The binder covers a surface of gammaproteobacterial elongation factor P hydroxylase where helices meet a loop rich in aromatic residues, with charged and polar side chains bordering the nonpolar patches.

Target sequence: MQHHCDDLVTLFDRCFAGDFNTRLRGGFAEPEYLPADVVSPSHRIHFTRDYFRSALHEVAHWCVAGAERRLLPDFGYWYAPDGRTAGQQQAFEQVEVKPQALEWLFCVAAGHRFDVSTDNLSGEATDPEPFRAKVRAQVLSYLEAGLKERPARFVEALLAFYRPGATLSADSFPESGRTPLPGADPESSELQTRPS

Starting design, an 87-residue, three-helix minibinder: MNEEEQEKYDFILEYLTKGIGLAKYFIENEDGLSPEIRQTLQELYAQMTKQRKELLKNPDPEKFPELKQEAFGQFTFAIHVIDSLDN

In silico complex, binder last:
Amino acid sequence: MQHHCDDLVTLFDRCFAGDFNTRLRGGFAEPEYLPADVVSPSHRIHFTRDYFRSALHEVAHWCVAGAERRLLPDFGYWYAPDGRTAGQQQAFEQVEVKPQALEWLFCVAAGHRFDVSTDNLSGEATDPEPFRAKVRAQVLSYLEAGLKERPARFVEALLAFYRPGATLSADSFPESGRTPLPGADPESSELQTRPS
Amino acid sequence: MNEEEQEKYDFILEYLTKGIGLAKYFIENEDGLSPEIRQTLQELYAQMTKQRKELLKNPDPEKFPELKQEAFGQFTFAIHVIDSLDN
């Protein structure tokens, strides 16, 4: 199965344009979420260019966002992108666990590879394994407790389109914290999308 | 300032002010913050407060692109804390 963002836009809008008044759109230089206003009557999730995983990343953030947060813009900028302290980096990772767990669920449902994004633009090498472990633990928690309405609906739509007849279980989420499955293309892994 | 610079000023001031309010609310009212999130909010609160005072006192349009990026990034972190607490 080829992974085209136009299909994600179609699936997302079918799920959520009606009862959530929210639409997914690509072709932007920067990701963001913008609530509806007098000029634009729909809420908009903007993802970077045509990057498939970037679209799933932004949908994951939207799915974590409660009703009050969805009344506010999410500009996609992070504080101190070039110089977070260790404590600030830990705080950043703590707020990213739930969104990246949902992103992993979406990636597996679409038959797409996944690895965590630590947002390390300054180029400092960090060990991602503790963060991968936290994200995986969150995935397992979601599988055990059940997903909330928005992420559950989107997982179902992704499975129906990309992997008809498949289900997700703990076995779908390796202890490595990564998914190289299926149609894994070594060259595709080198073009991974950075988080917003 | 011209009209474009005034619009940038107004947006920067708005999101510094909203970020300050949100950070203060969490610091004062939210018992469930991790030590790392609490410390980061305290640092951002102090930084945003300083930035707002300087903006009101001595606006410099040459600095608006950088200040906008900082204000928006600080606000973005604060809103993400909302849902880290709710599940």

All structures and binding effects described here are computed, not measured.

## Candidate 1: V81L

V81L enlarges binder Val81, a helix 3 residue that grazes target Val95. The mutant is predicted to fall far short of the baseline, initially the starting design. No reliable bound pose emerges, which may mean the longer side chain lacks room.

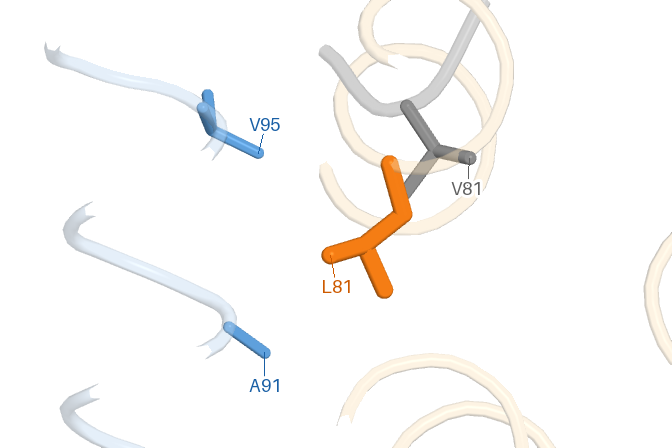
V81L beside target Ala91 and Val95, with the old side chain gray, the new one orange and target residues blue. Here and below, any dashes link polar atoms that lie close in one sampled model; only those that persist from model to model count as bonds in the text.

## Candidate 2: I37Y

I37Y replaces binder Ile37, which rests against target Ala91 from helix 2. The variant shows a large loss of predicted affinity. The complex cannot be modelled confidently, perhaps because a bulky phenol does not fit against the target helix.

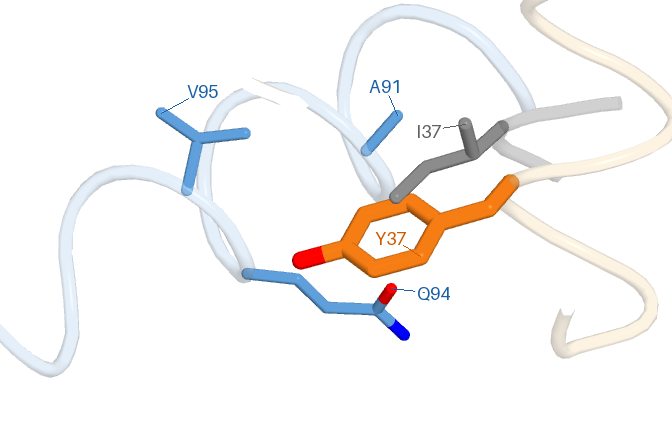
I37Y with target Ala91, Gln94 and Val95.

## Candidate 3: I79Q

I79Q puts an amide on helix 3, where binder Ile79 lies against target Arg69 and Asp74. On evaluation, it hurts predicted binding. Glutamine keeps only the Arg69 contact. Although both partners are charged, a branched nonpolar side chain may fit their flanks better.

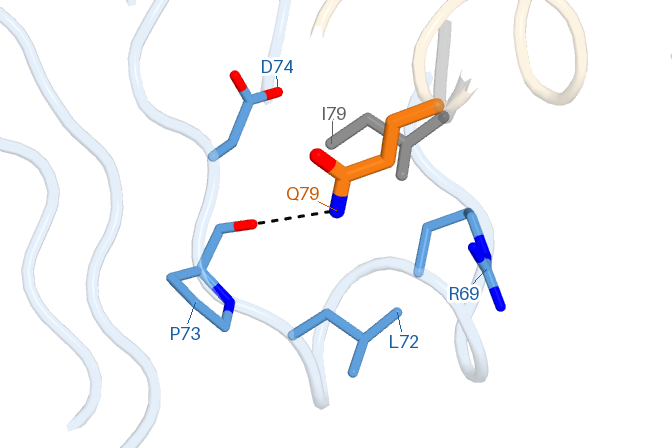
I79Q with target Arg69, Leu72, Pro73 and Asp74.

## Candidate 4: S34M

S34M alters binder Ser34, a loop residue hydrogen-bonded to target Gln94. Once it is made, the modelled interaction weakens. Methionine touches Gln94 without that bond, and binder Glu36 also loses its hydrogen bond to Gln94. Nonpolar contact apparently cannot replace this small polar network.

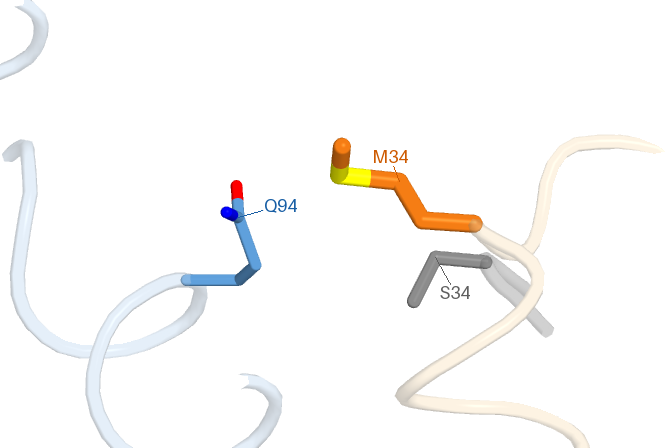
S34M with target Gln94.

## Candidate 5: T76L

T76L replaces binder Thr76, which meets target Tyr77 from helix 3. In the prediction, it seems to hurt binding severely. Leucine only brushes target Leu72, Pro73 and Asp74. Despite new contacts elsewhere, binder Tyr15 loses target Pro73 and Phe75, and binder Phe72 also loses that phenylalanine. The larger side chain probably changes how this target loop sits.

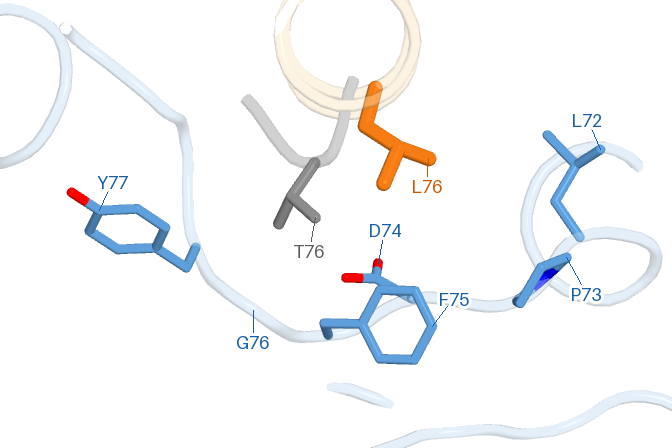
T76L with the target stretch from Leu72 to Tyr77.

## Candidate 6: L44F

L44F adds a ring on helix 2, where binder Leu44 contacts target Tyr79. This binder is predicted to outperform the baseline and takes its place. Phe44 only skims target Gln88, while binder Phe75 gains contact with target Pro73. The benefit may be indirect, since the ring's own contacts do not explain it.

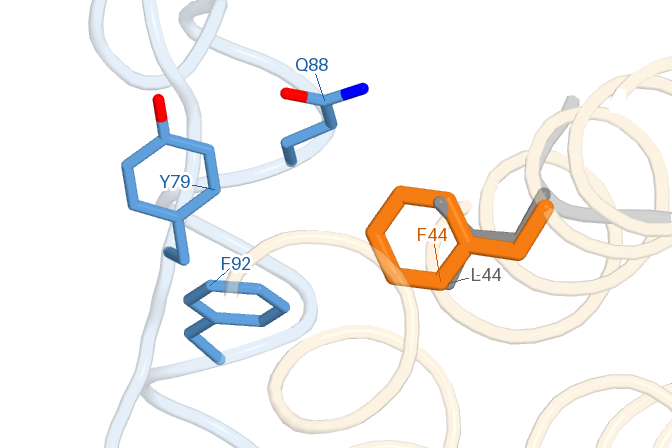
L44F with target Tyr79, Gln88 and Phe92.

## Candidate 7: F44R

F44R exchanges binder Phe44, in light contact with target Gln88, for arginine. The result is a large predicted affinity loss. Arg44 finds no stable target partner, and binder Asp83 loses a backbone hydrogen bond to target Lys98. A long, charged side chain may be hard to accommodate here.

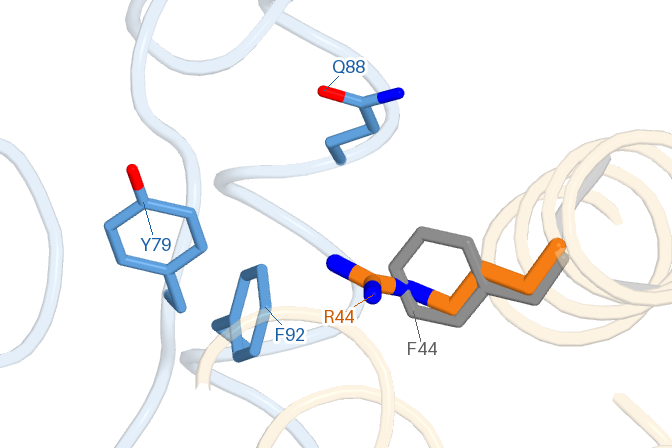
F44R with target Tyr79, Gln88 and Phe92.

## Candidate 8: F77Y

F77Y adds a hydroxyl to binder Phe77, a helix 3 residue nestled against target Trp78, Ala91 and Val95. When evaluated, it greatly harms predicted binding. No dependable pose is found. The site plausibly offers neither space nor a hydrogen-bond partner for the hydroxyl.

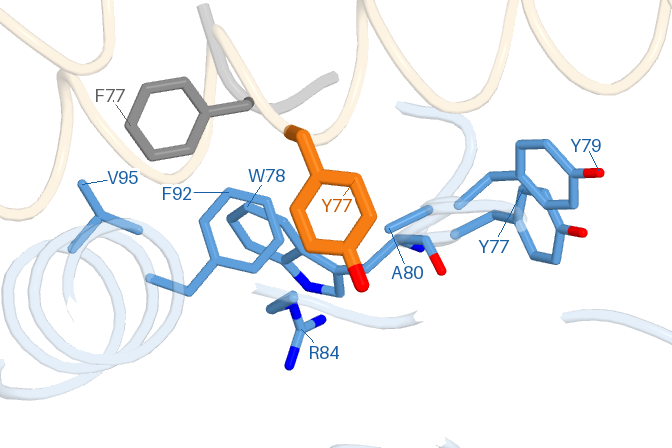
F77Y laid onto the earlier design's pose, with target residues including Trp78, Phe92 and Val95.

## Candidate 9: F44N

F44N substitutes a small amide for the binder ring that grazes target Gln88. With this change, the predicted interaction is about preserved, and the baseline keeps Phe44. Asn44 makes no lasting target contact, and binder Ile82 parts from target Arg69. Position 44 thus appears not to require a ring, and arginine's penalty likely reflects charge or length more than polarity.

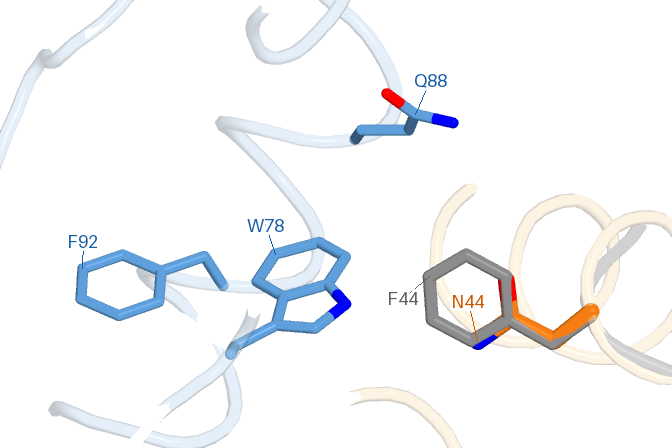
F44N with target Trp78, Gln88 and Phe92.

## Candidate 10: I79H

I79H replaces binder Ile79, which touches target Asp74 in this baseline. Modelled binding appears to suffer heavily. Histidine contacts target Arg69 and Leu72 instead. Binder Thr76 loses its hydrogen bond to the target Phe75 backbone, and binder Phe75 and Ile82 lose target Pro73 and Arg69, respectively. Both polar replacements at position 79 give up Asp74, suggesting that isoleucine's fit helps seat helix 3.

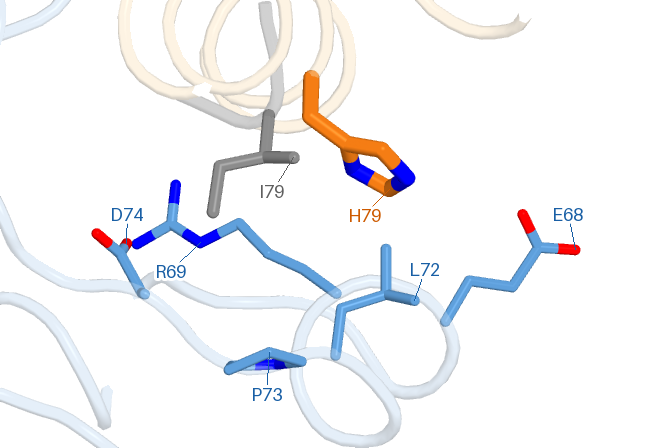
I79H with target Arg69, Leu72, Pro73 and Asp74.

## Candidate 11: D86T

D86T neutralizes binder Asp86, which lightly touches target Lys98 from the end of helix 3. The mutant is predicted to underperform the baseline. The Thr86 backbone and binder Asn87 form hydrogen bonds to target Lys148, but binder Ile82 loses target Arg69, and binder Asp83 loses its backbone bond to Lys98. Removing a negative charge near lysine may contribute.

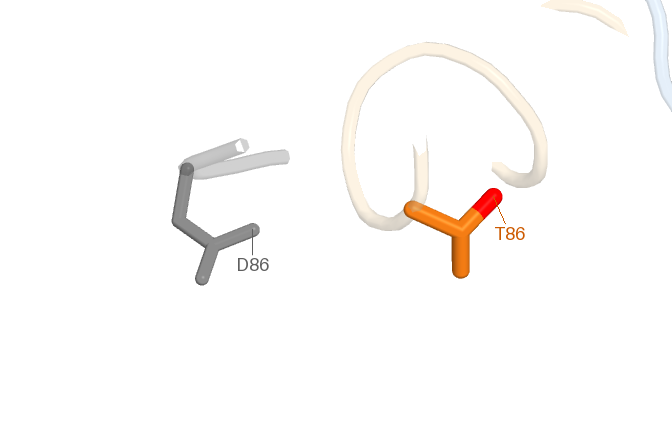
D86T, with the old binder laid onto the new pose.

## Candidate 12: F72K

F72K places a positive charge on helix 3, where binder Phe72 leans on target Phe75. The variant gains predicted affinity and becomes the baseline, retaining L44F. Lys72 keeps that contact and forms a salt bridge with target Glu30, while binder Phe11 also reaches target Phe75. Lysine's hydrocarbon stem likely stands in for the ring as its tip adds charge pairing.

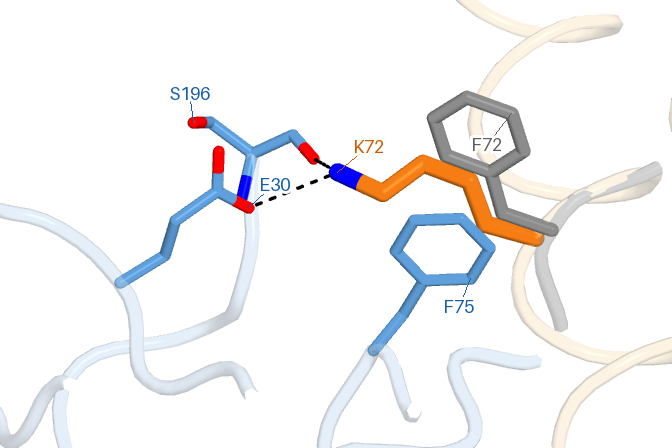
F72K with target Glu30, Phe75 and Ser196.

## Candidate 13: S84F

S84F enlarges binder Ser84, a helix 3 neighbor of target Val95. Once it is made, the computed interaction strengthens, and the mutation joins the baseline. Phe84 covers target Gln94 as well as Val95, and binder Glu70, His80 and Ile82 gain contacts with target Pro81, His61 and Arg69, respectively. Broader packing seems to outweigh the hydrogen bonds that binder Asp83 loses to target Gly66 and Lys98.

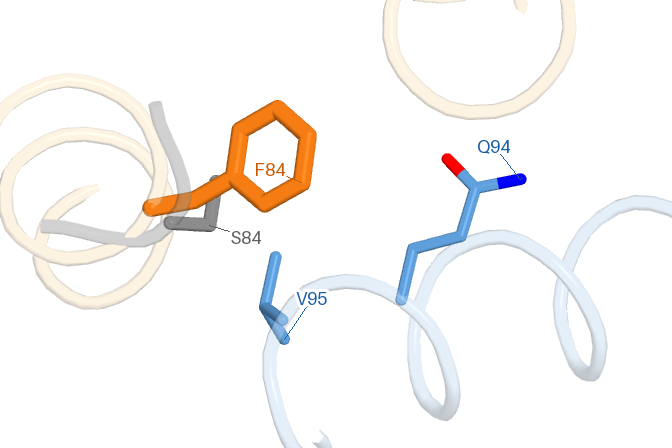
S84F with target Gln94 and Val95.

## Candidate 14: E66I

E66I replaces binder Glu66, a helix 3 residue in marginal contact with target Tyr79 and Pro81. It seems neutral for predicted binding and is not kept. Ile66 has no persistent target contact, suggesting a peripheral position. Elsewhere, binder Phe77 gains target Trp78, and binder Asn87 loses its hydrogen bond to target Lys98.

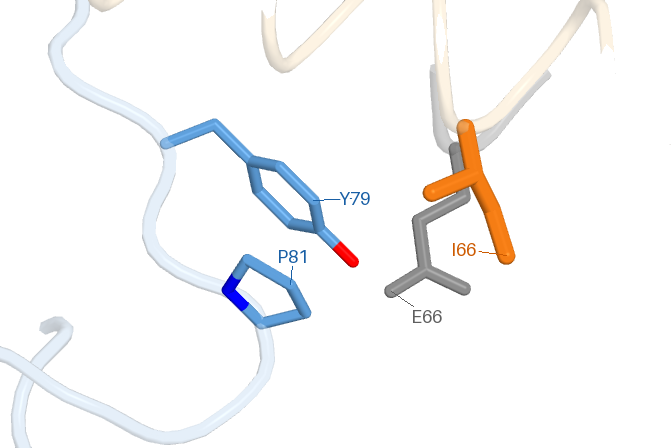
E66I with target Tyr79 and Pro81.

## Candidate 15: F84W

F84W expands the binder ring lying over target Gln94 and Val95. This binder is predicted to perform like the baseline, so Phe84 stays. Trp84 retains only Val95, while binder Asn87 trades hydrogen bonds with target Lys98 and Lys148 for one to the target Val64 backbone. Either ring apparently covers Val95 adequately.

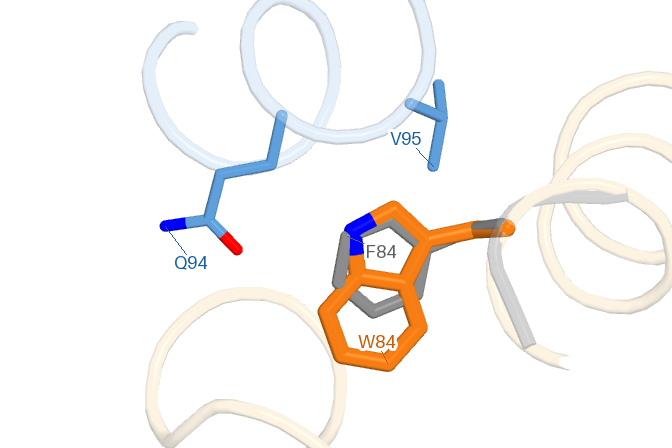
F84W with target Gln94 and Val95.

## Candidate 16: F77V

F77V shrinks binder Phe77, now set against target Ala91 and Val95. Evaluation shows that it hurts predicted binding. Val77 touches target Trp78 instead, and binder His80 also engages Trp78 while losing its packing against target Asp74. Together with F77Y, this suggests a site suited to a large, wholly nonpolar side chain.

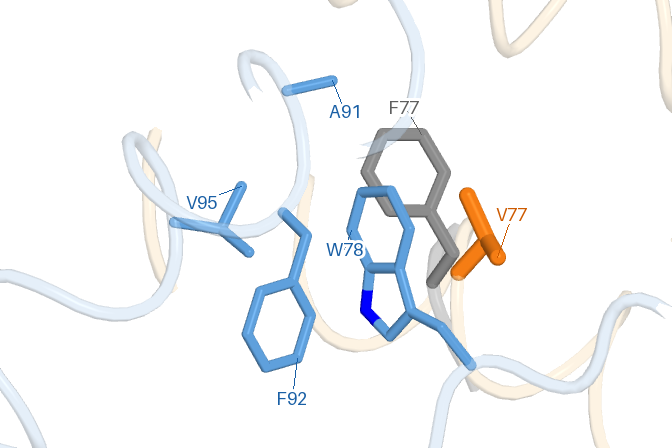
F77V with target Trp78, Ala91, Phe92 and Val95.

## The best design and what the target favors

The best design carries L44F, F72K and S84F. It is predicted to bind far better than the start, with a confidently modelled interface.

Final sequence: MNEEEQEKYDFILEYLTKGIGLAKYFIENEDGLSPEIRQTLQEFYAQMTKQRKELLKNPDPEKFPELKQEAKGQFTFAIHVIDFLDN

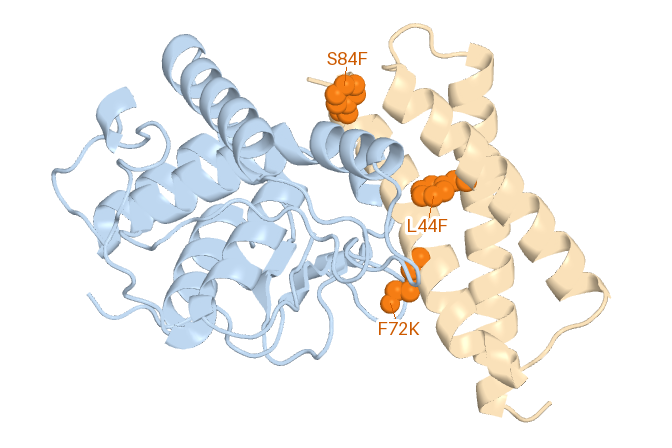
The final complex, with the target pale blue, the binder pale orange and side chains that differ from the start as orange spheres.

The predictions favor an interface carried mainly by binder helix 3. Target Ala91 and Val95 are best served by binder Ile37, Phe77, a compact Val81 and an aromatic residue at 84. Along the target loop, they favor binder Thr76 and Ile79, plus Lys72, which contacts target Phe75 while pairing with target Glu30. At the edges, they prefer binder Ser34 bonded to target Gln94 and binder Asp86 near target Lys98. Binder position 44 accepts phenylalanine or asparagine.

The predictions argue against extra bulk at binder positions 37, 76 and 81, tyrosine or valine at 77, polar replacements at 79, arginine at 44, methionine at 34 and threonine at 86.